# Reading a Nanobody Interface on a Bacterial Single-Stranded DNA-Binding Protein

## The starting interface

The target is a single-stranded DNA-binding protein from Pseudomonadota, possibly one domain of the full protein. Proteins of this family coat and protect exposed single strands of DNA.

Target sequence: MQKNVFIGNLARAVAVTGTGDRAVARFTLIANEYAGKDKETGKTRERSVAIQFTAFRSKAEAIAKNAMRGDQLIVDYRVENNEYEKAGEIVYGYNFILEDFVFGAPGKEKREQFSRAG

The binder is a nanobody, a single antibody domain that makes most of its contacts through three loops, CDR1, CDR2 and CDR3.

Starting nanobody: EVQLVESGGGQVETGGSLRLSCQASGSISSQKAFAWFRQRPGKEREFVATILIKSGVTTYGSSVKGRFTISRDNAKSTVYLQMNSLKPEDTAVYYCYAGRGISRSWGQGTQVTVSS

Modelled complex:
Amino acid sequence: MQKNVFIGNLARAVAVTGTGDRAVARFTLIANEYAGKDKETGKTRERSVAIQFTAFRSKAEAIAKNAMRGDQLIVDYRVENNEYEKAGEIVYGYNFILEDFVFGAPGKEKREQFSRAG
Amino acid sequence: EVQLVESGGGQVETGGSLRLSCQASGSISSQKAFAWFRQRPGKEREFVATILIKSGVTTYGSSVKGRFTISRDNAKSTVYLQMNSLKPEDTAVYYCYAGRGISRSWGQGTQVTVSS
Repeated sequence: MQKNVFIGNLARAVAVTGTGDRAVARFTLIANEYAGKDKETGKTRERSVAIQFTAFRSKAEAIAKNAMRGDQLIVDYRVENNEYEKAGEIVYGYNFILEDFVFGAPGKEKREQFSRAG
Repeated sequence: EVQLVESGGGQVETGGSLRLSCQASGSISSQKAFAWFRQRPGKEREFVATILIKSGVTTYGSSVKGRFTISRDNAKSTVYLQMNSLKPEDTAVYYCYAGRGISRSWGQGTQVTVSS
């Protein structure tokens, strides 16, 4: 059983391939986390986590149409194994499959768009 | 569109606790997520906590994890933010948020002030 949530900001604009039931979008969310303080400088350390998600069908289309770089997404997802052969070796990886999403805080670019439209 | 009304804000000393409430105009289950955001003086609105309605999964911003708890009461159409071990940097206007896909609904906000 998996229970997965990730909150991050969209790294770049989202393109969708295909339409309808065949629509697929891959997009990267970036989260920054507190990672302690540097003993020498006293400055805060942060750690970035970047995850590429795969969305299908209507969710792929909705994200591609409505999300802008920097927008925050709250996502519910599933992890699947992804093993494949490359140059004669087996590569052991994972796919992060979007199950659902909502938008969080709008990014700077989205906020500027709202200001011009209003 | 769901209407959201926050309450429970106020003044409290460092180390104290407050519970914020967010009453929704309809069933909580009509939304995919509820969340709390805050806007500290001179800062942009930042994420605090969220609950995914279907799964009940919660997550928190790193600055509040372990101190704040988001919860819900479906019968009262209400979402809560329990804030413990409050610090001066938690001083902000706190906003309730509800999301359903691309749709966003915001409350008007409630002020929380944490004194030294």

Residues are numbered sequentially along each chain, not by an antibody numbering scheme. The structures and binding changes described here are a computational model's predictions, not experimental observations.

In the starting model, CDR3 runs beside the target's strand from Phe101 to Gly104. The binder's Gly101 pairs backbone to backbone with the target's Phe103, Ile102 packs against Asn66 and Phe103, and the side chains of Tyr97 and Arg104 hydrogen-bond to the backbone of Phe103 and Gly104. In CDR1, Lys32 forms a salt bridge with the target's Asp100, while Ala33 rests on Val102. CDR2 covers another patch: Val57 and Thr59 meet the target's Lys3, Val5 and Ile7, Leu52 lies on Val5 and Asp76, and Thr50 lies on Ile74. From the framework, Phe37 and Phe47 add hydrophobic contacts, and Glu44 forms a salt bridge with the target's Arg111.

Each variant below is compared with the baseline, meaning the best design so far.

## CDR3 along the target's Phe101 to Gly104 strand

The first variant carries the substitution Gly99 to Asp. Predicted binding is greatly reduced, and the baseline stays. Gly99 has only a slight contact with the target's Val102, and with Asp the model no longer settles on a trustworthy placement. Glycine has no side chain, so the likely problem is lack of room for one.

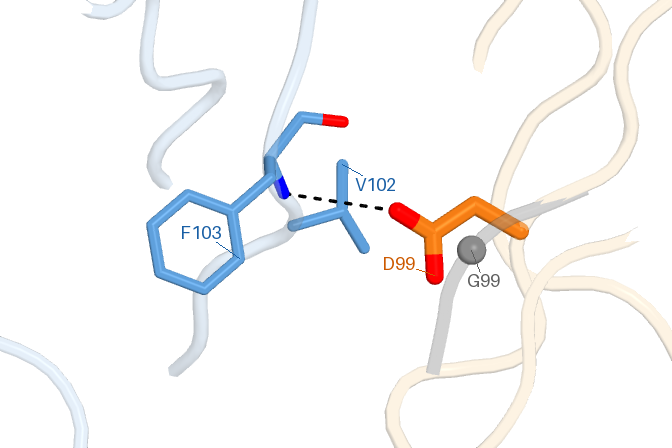
Gly99 to Asp near the target's Val102 and Phe103, with the old side chain gray, the new one orange and the target's residues blue. Here and below, any dashes link polar atoms that lie close in one sampled model; the text counts only contacts that most of the models share.

The next substitution is Gly99 to Tyr, at the same position. Predicted binding is again greatly reduced, so the baseline is kept. An aromatic ring might have been expected to enjoy the target's nearby Val102 and Phe103, but the model finds no reliable pose. Bulk at this point in the loop is a plausible cause.

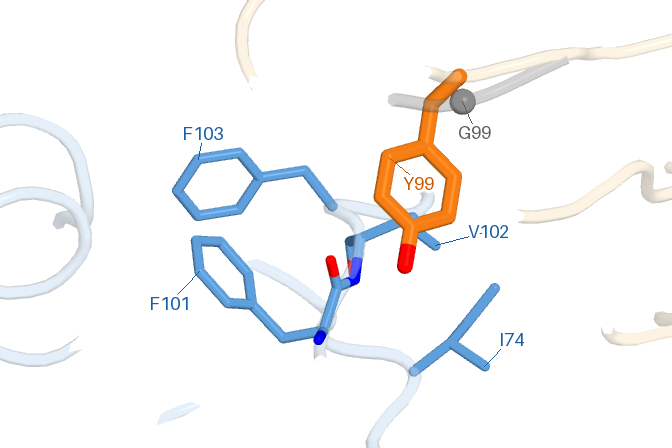
Gly99 to Tyr, laid onto the earlier design's pose, near the target's Ile74, Phe101, Val102 and Phe103.

Farther along the loop, Arg104 to Ile leaves predicted binding unchanged, and the baseline stays in place. Arg104 packs on the target's Phe103 and hydrogen-bonds through its side chain to the backbone of Gly104. Ile104 keeps the packing but cannot make that hydrogen bond. Meanwhile the binder's Tyr97 gains packing on the target's Phe103 and Gly104, and Trp106 gains packing on Ala105, which may offset the loss.

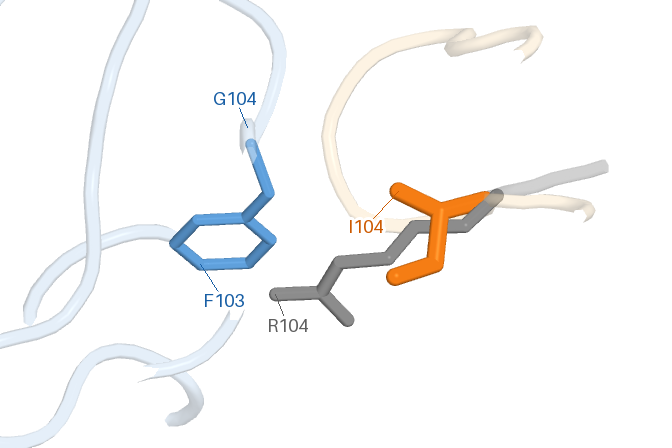
Arg104 to Ile near the target's Phe103 and Gly104.

With Ile102 to Leu, predicted binding is also unchanged, so this substitution is not carried forward. Leu102 still packs on the target's Asn66 and Phe103 and adds Phe101. Elsewhere, Thr59 loses its packing on Val5 and Arg104 its hydrogen bond to the backbone of Gly104. The two side chains are similar in size and both hydrophobic, which probably explains the small effect.

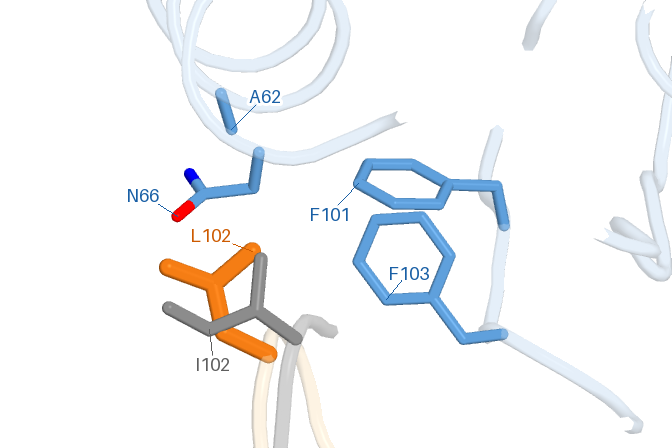
Ile102 to Leu near the target's Ala62, Asn66, Phe101 and Phe103.

Gly99 to Asn puts a small, polar, uncharged side chain beside the target's Val102. Predicted binding is greatly reduced, and the baseline holds. Once more there is no dependable pose. Since Asn carries no charge, charge alone cannot account for the losses at this position; the presence of a side chain remains the simpler inference.

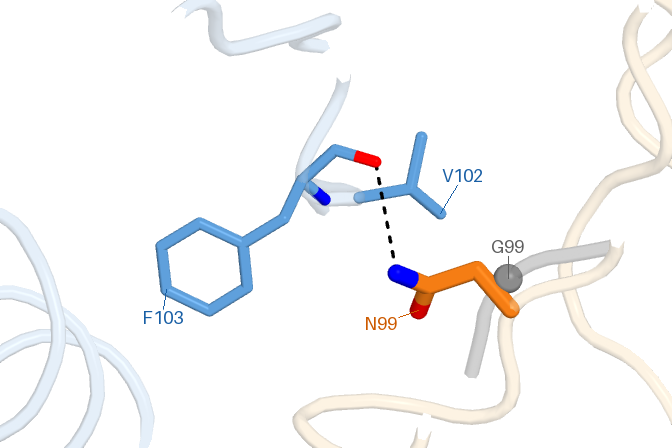
Gly99 to Asn near the target's Val102 and Phe103.

## CDR1 beside Asp100, and CDR3 again

In CDR1, the substitution Lys32 to Arg leaves predicted binding unchanged, and the baseline keeps its lysine. Lys32 packs on the target's Asp100 and Val102 and forms a salt bridge with Asp100. Arg32 retains the salt bridge and the packing on Asp100, but not the contact with Val102. Both residues are positively charged, which suits the acidic partner.

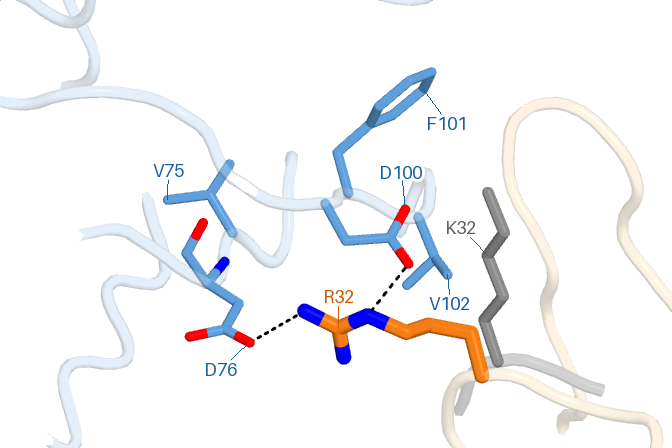
Lys32 to Arg near the target's Val75, Asp76, Asp100, Phe101 and Val102.

Back in CDR3, Gly99 to Arg brings a long, positively charged side chain to the spot beside the target's Val102. Predicted binding is greatly reduced, and the baseline remains. The model cannot place this variant with confidence, so there are no new contacts to interpret. The result is consistent with a position that has no space to spare.

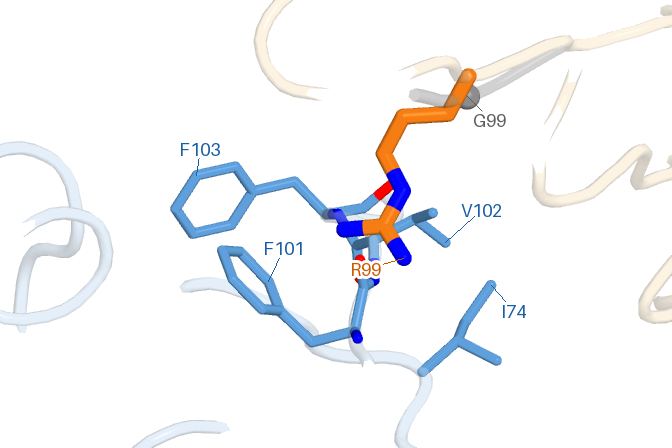
Gly99 to Arg, laid onto the earlier design's pose, near the target's Ile74, Phe101, Val102 and Phe103.

Gly99 to Trp tests the largest aromatic side chain there. Predicted binding is greatly reduced, leaving the baseline as it was. The pose is again uncertain, despite the hydrophobic target residues close by. Size is once more the likeliest obstacle.

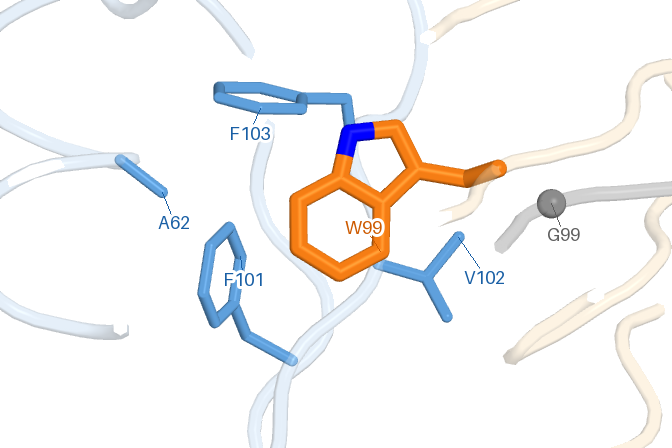
Gly99 to Trp near the target's Ala62, Phe101, Val102 and Phe103.

At position 104, the substitution Arg104 to Asn greatly improves predicted binding and becomes the new baseline. Yet Asn104 touches the target's Phe103 and Gly104 only lightly, giving up the arginine's packing and its hydrogen bond. Tyr97 gains packing on the target's Val102, and Trp106 on Ala105. These modest gains do not explain so large a change.

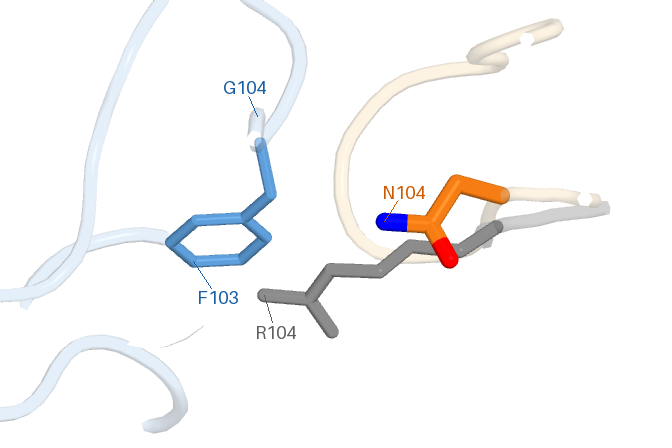
Arg104 to Asn near the target's Phe103 and Gly104.

On this new baseline, Arg100 to Val reduces predicted binding and is set aside. Both side chains make only slight contact with the target's Val102. Other contacts disappear: Lys32 with the target's Val102, Phe37 with Gln72, and the side-chain hydrogen bond from Ser62 to the backbone of Tyr34. Losing a positive charge may be part of the cost.

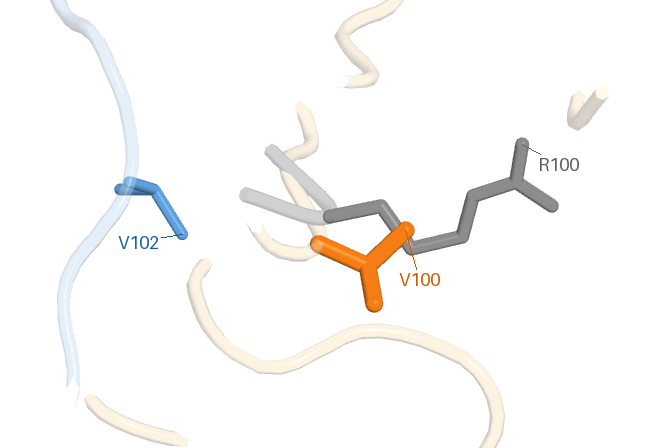
Arg100 to Val near the target's Val102.

## CDR2 at Lys3 and Val5, with CDR3 alongside

In CDR2, Val57 to Ala improves predicted binding, and Ala57 joins the baseline. Valine and alanine both pack on the target's Lys3 and Val5. Elsewhere, packing is lost between Phe37 and the target's Gln72, Tyr97 and Val102, and Trp106 and Ala105. The contact list therefore does not explain the gain, though the smaller side chain may simply fit more easily.

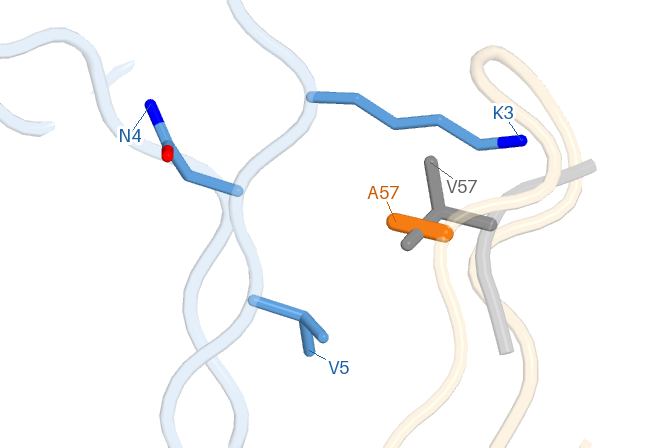
Val57 to Ala near the target's Lys3, Asn4 and Val5.

Gly101 to Tyr, in CDR3, reduces predicted binding, so glycine stays in the baseline. Gly101 pairs through its backbone with the target's Phe103. Tyr101 pairs with Phe101 instead, packs on Lys59, Asp100 and Phe101, and adds a side-chain hydrogen bond to Asp100. The added bulk probably disturbs the original pairing, and the extra contacts do not make up for it.

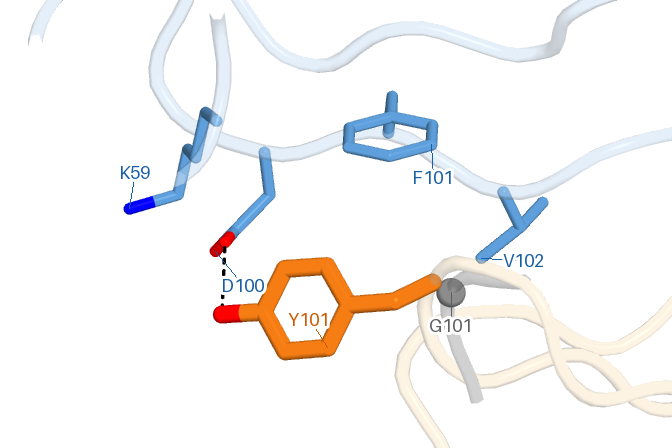
Gly101 to Tyr near the target's Lys59, Asp100, Phe101 and Val102.

Returning to CDR2, Ala57 to Glu greatly reduces predicted binding, and the baseline retains alanine. Glu57 still packs on the target's Lys3 and Val5. Phe37 gains packing on the target's Ala105 and Tyr97 on Phe103, while Thr59 trades Val5 for Ile7. An attraction to Lys3 might have helped, but placing a charge against hydrophobic Val5 may cost more than it returns.

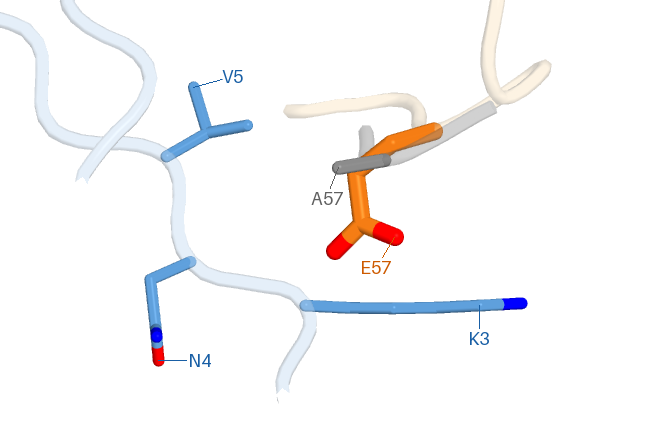
Ala57 to Glu near the target's Lys3, Asn4 and Val5.

Arg100 to Lys leaves predicted binding unchanged, and the baseline keeps arginine. Either side chain makes only light contact with the target's Val102. Lysine preserves the positive charge that valine removed, which fits the different results of the two substitutions.

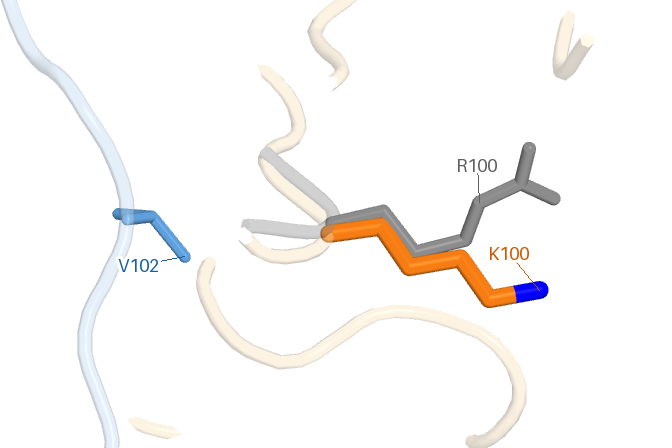
Arg100 to Lys near the target's Val102.

Position 104 now receives Asn104 to Ile. Predicted binding is reduced, and asparagine remains in the baseline. Both residues touch the target's Phe103 only lightly. Phe37 gains packing on the target's Ala105, Tyr97 gains Val102, and Gly101 gains a backbone pairing with Phe101, but Lys32 loses its packing on Val102. The contacts do not clearly show why asparagine is preferred.

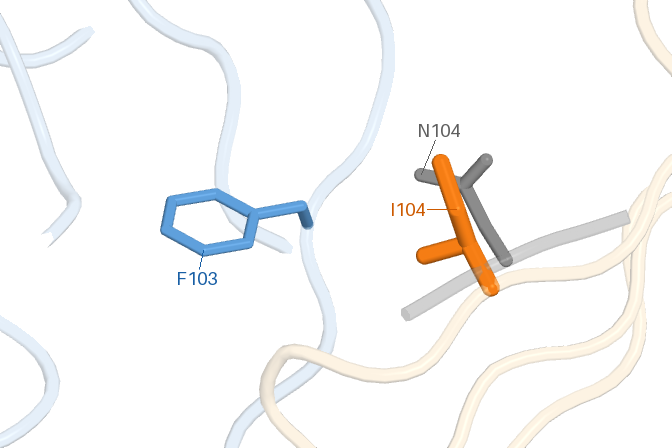
Asn104 to Ile near the target's Phe103.

In CDR2, Gly56 to Ser leaves predicted binding unchanged, and glycine is kept. Both residues brush the target's Lys3 without a substantial contact. Serine is small, so it probably adds too little to matter.

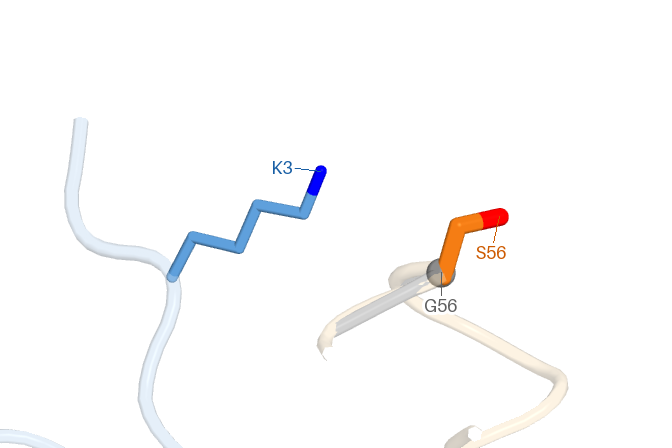
Gly56 to Ser near the target's Lys3.

## Ala33 and Tyr97 facing the target's Val102 to Ala105

Ala33 to Met, in CDR1, greatly reduces predicted binding, and the baseline is retained. Ala33 packs on the target's Val102. Met33 packs on Gly104 and Ala105 instead, in a model where the whole binder sits differently. The longer side chain probably does not fit the original arrangement.

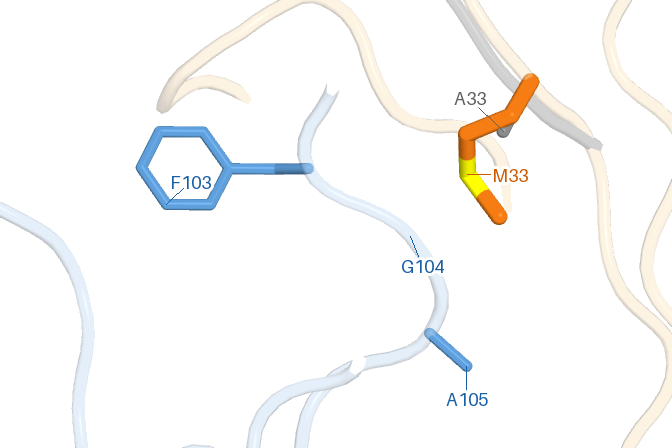
Ala33 to Met near the target's Phe103, Gly104 and Ala105, with the old binder laid onto the new pose.

Tyr97 to Phe, in CDR3, improves predicted binding and enters the baseline. Tyr97 hydrogen-bonds through its side chain to the backbone of the target's Phe103. Phe97 lacks the hydroxyl, but packs on Val102 and Gly104. The side chain of Asn104 now hydrogen-bonds to the backbone of Phe103, and Phe37 exchanges Gly104 for Gln72. The new hydrophobic packing probably helps, with Asn104 restoring a polar link.

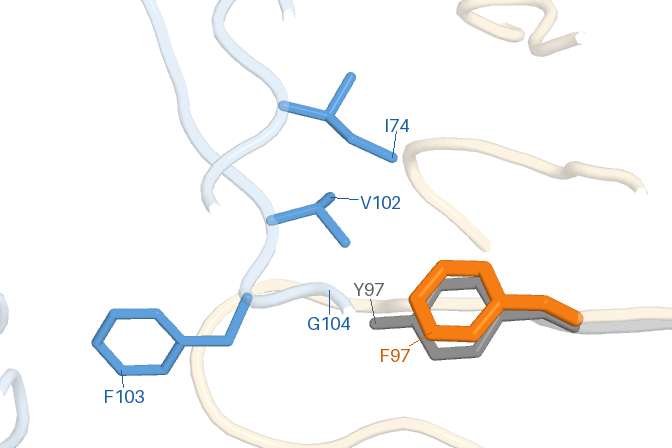
Tyr97 to Phe near the target's Ile74, Val102, Phe103 and Gly104.

## The combined design

The best design carries three substitutions: Arg104 to Asn, Val57 to Ala and Tyr97 to Phe. Its predicted binding is greatly improved over the starting nanobody, and the model is confident in the interface.

Final nanobody: EVQLVESGGGQVETGGSLRLSCQASGSISSQKAFAWFRQRPGKEREFVATILIKSGATTYGSSVKGRFTISRDNAKSTVYLQMNSLKPEDTAVYYCFAGRGISNSWGQGTQVTVSS

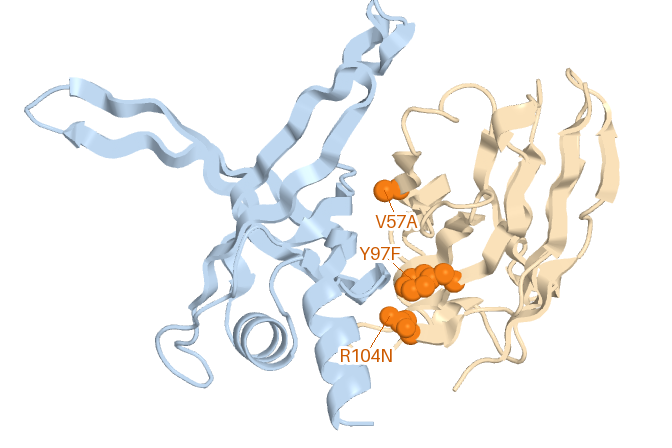
The whole final complex, with the target pale blue, the binder pale orange and the side chains that differ from the start shown as orange spheres.

## What this target wants from a binder

The predictions favor a CDR3 that lies close along the target's Phe101 to Gly104 strand. Glycine is favored at position 99, where all five replacements greatly reduce predicted binding, and at 101, where tyrosine shifts the backbone pairing. A medium-sized hydrophobic residue suits position 102, since isoleucine and leucine perform alike. Phenylalanine is favored over tyrosine at 97, and asparagine over arginine or isoleucine at 104, though the contacts leave that second preference largely unexplained.

Around this strand, a positive charge at position 32 suits the target's Asp100. A positive charge also appears useful at 100, where lysine matches arginine but valine does not. Small residues are favored where space seems limited: alanine at 33 rather than methionine, and alanine at 57 rather than valine or, especially, glutamate. Position 56 tolerates either glycine or serine.

The things to avoid are side chains at Gly99, bulk at Ala33 and Gly101, and a negative charge beside the target's Val5. Added contacts are a poor guide by themselves, because several variants gain them while predicted binding falls. Whether any of these nanobodies truly binds remains unknown until it is tested.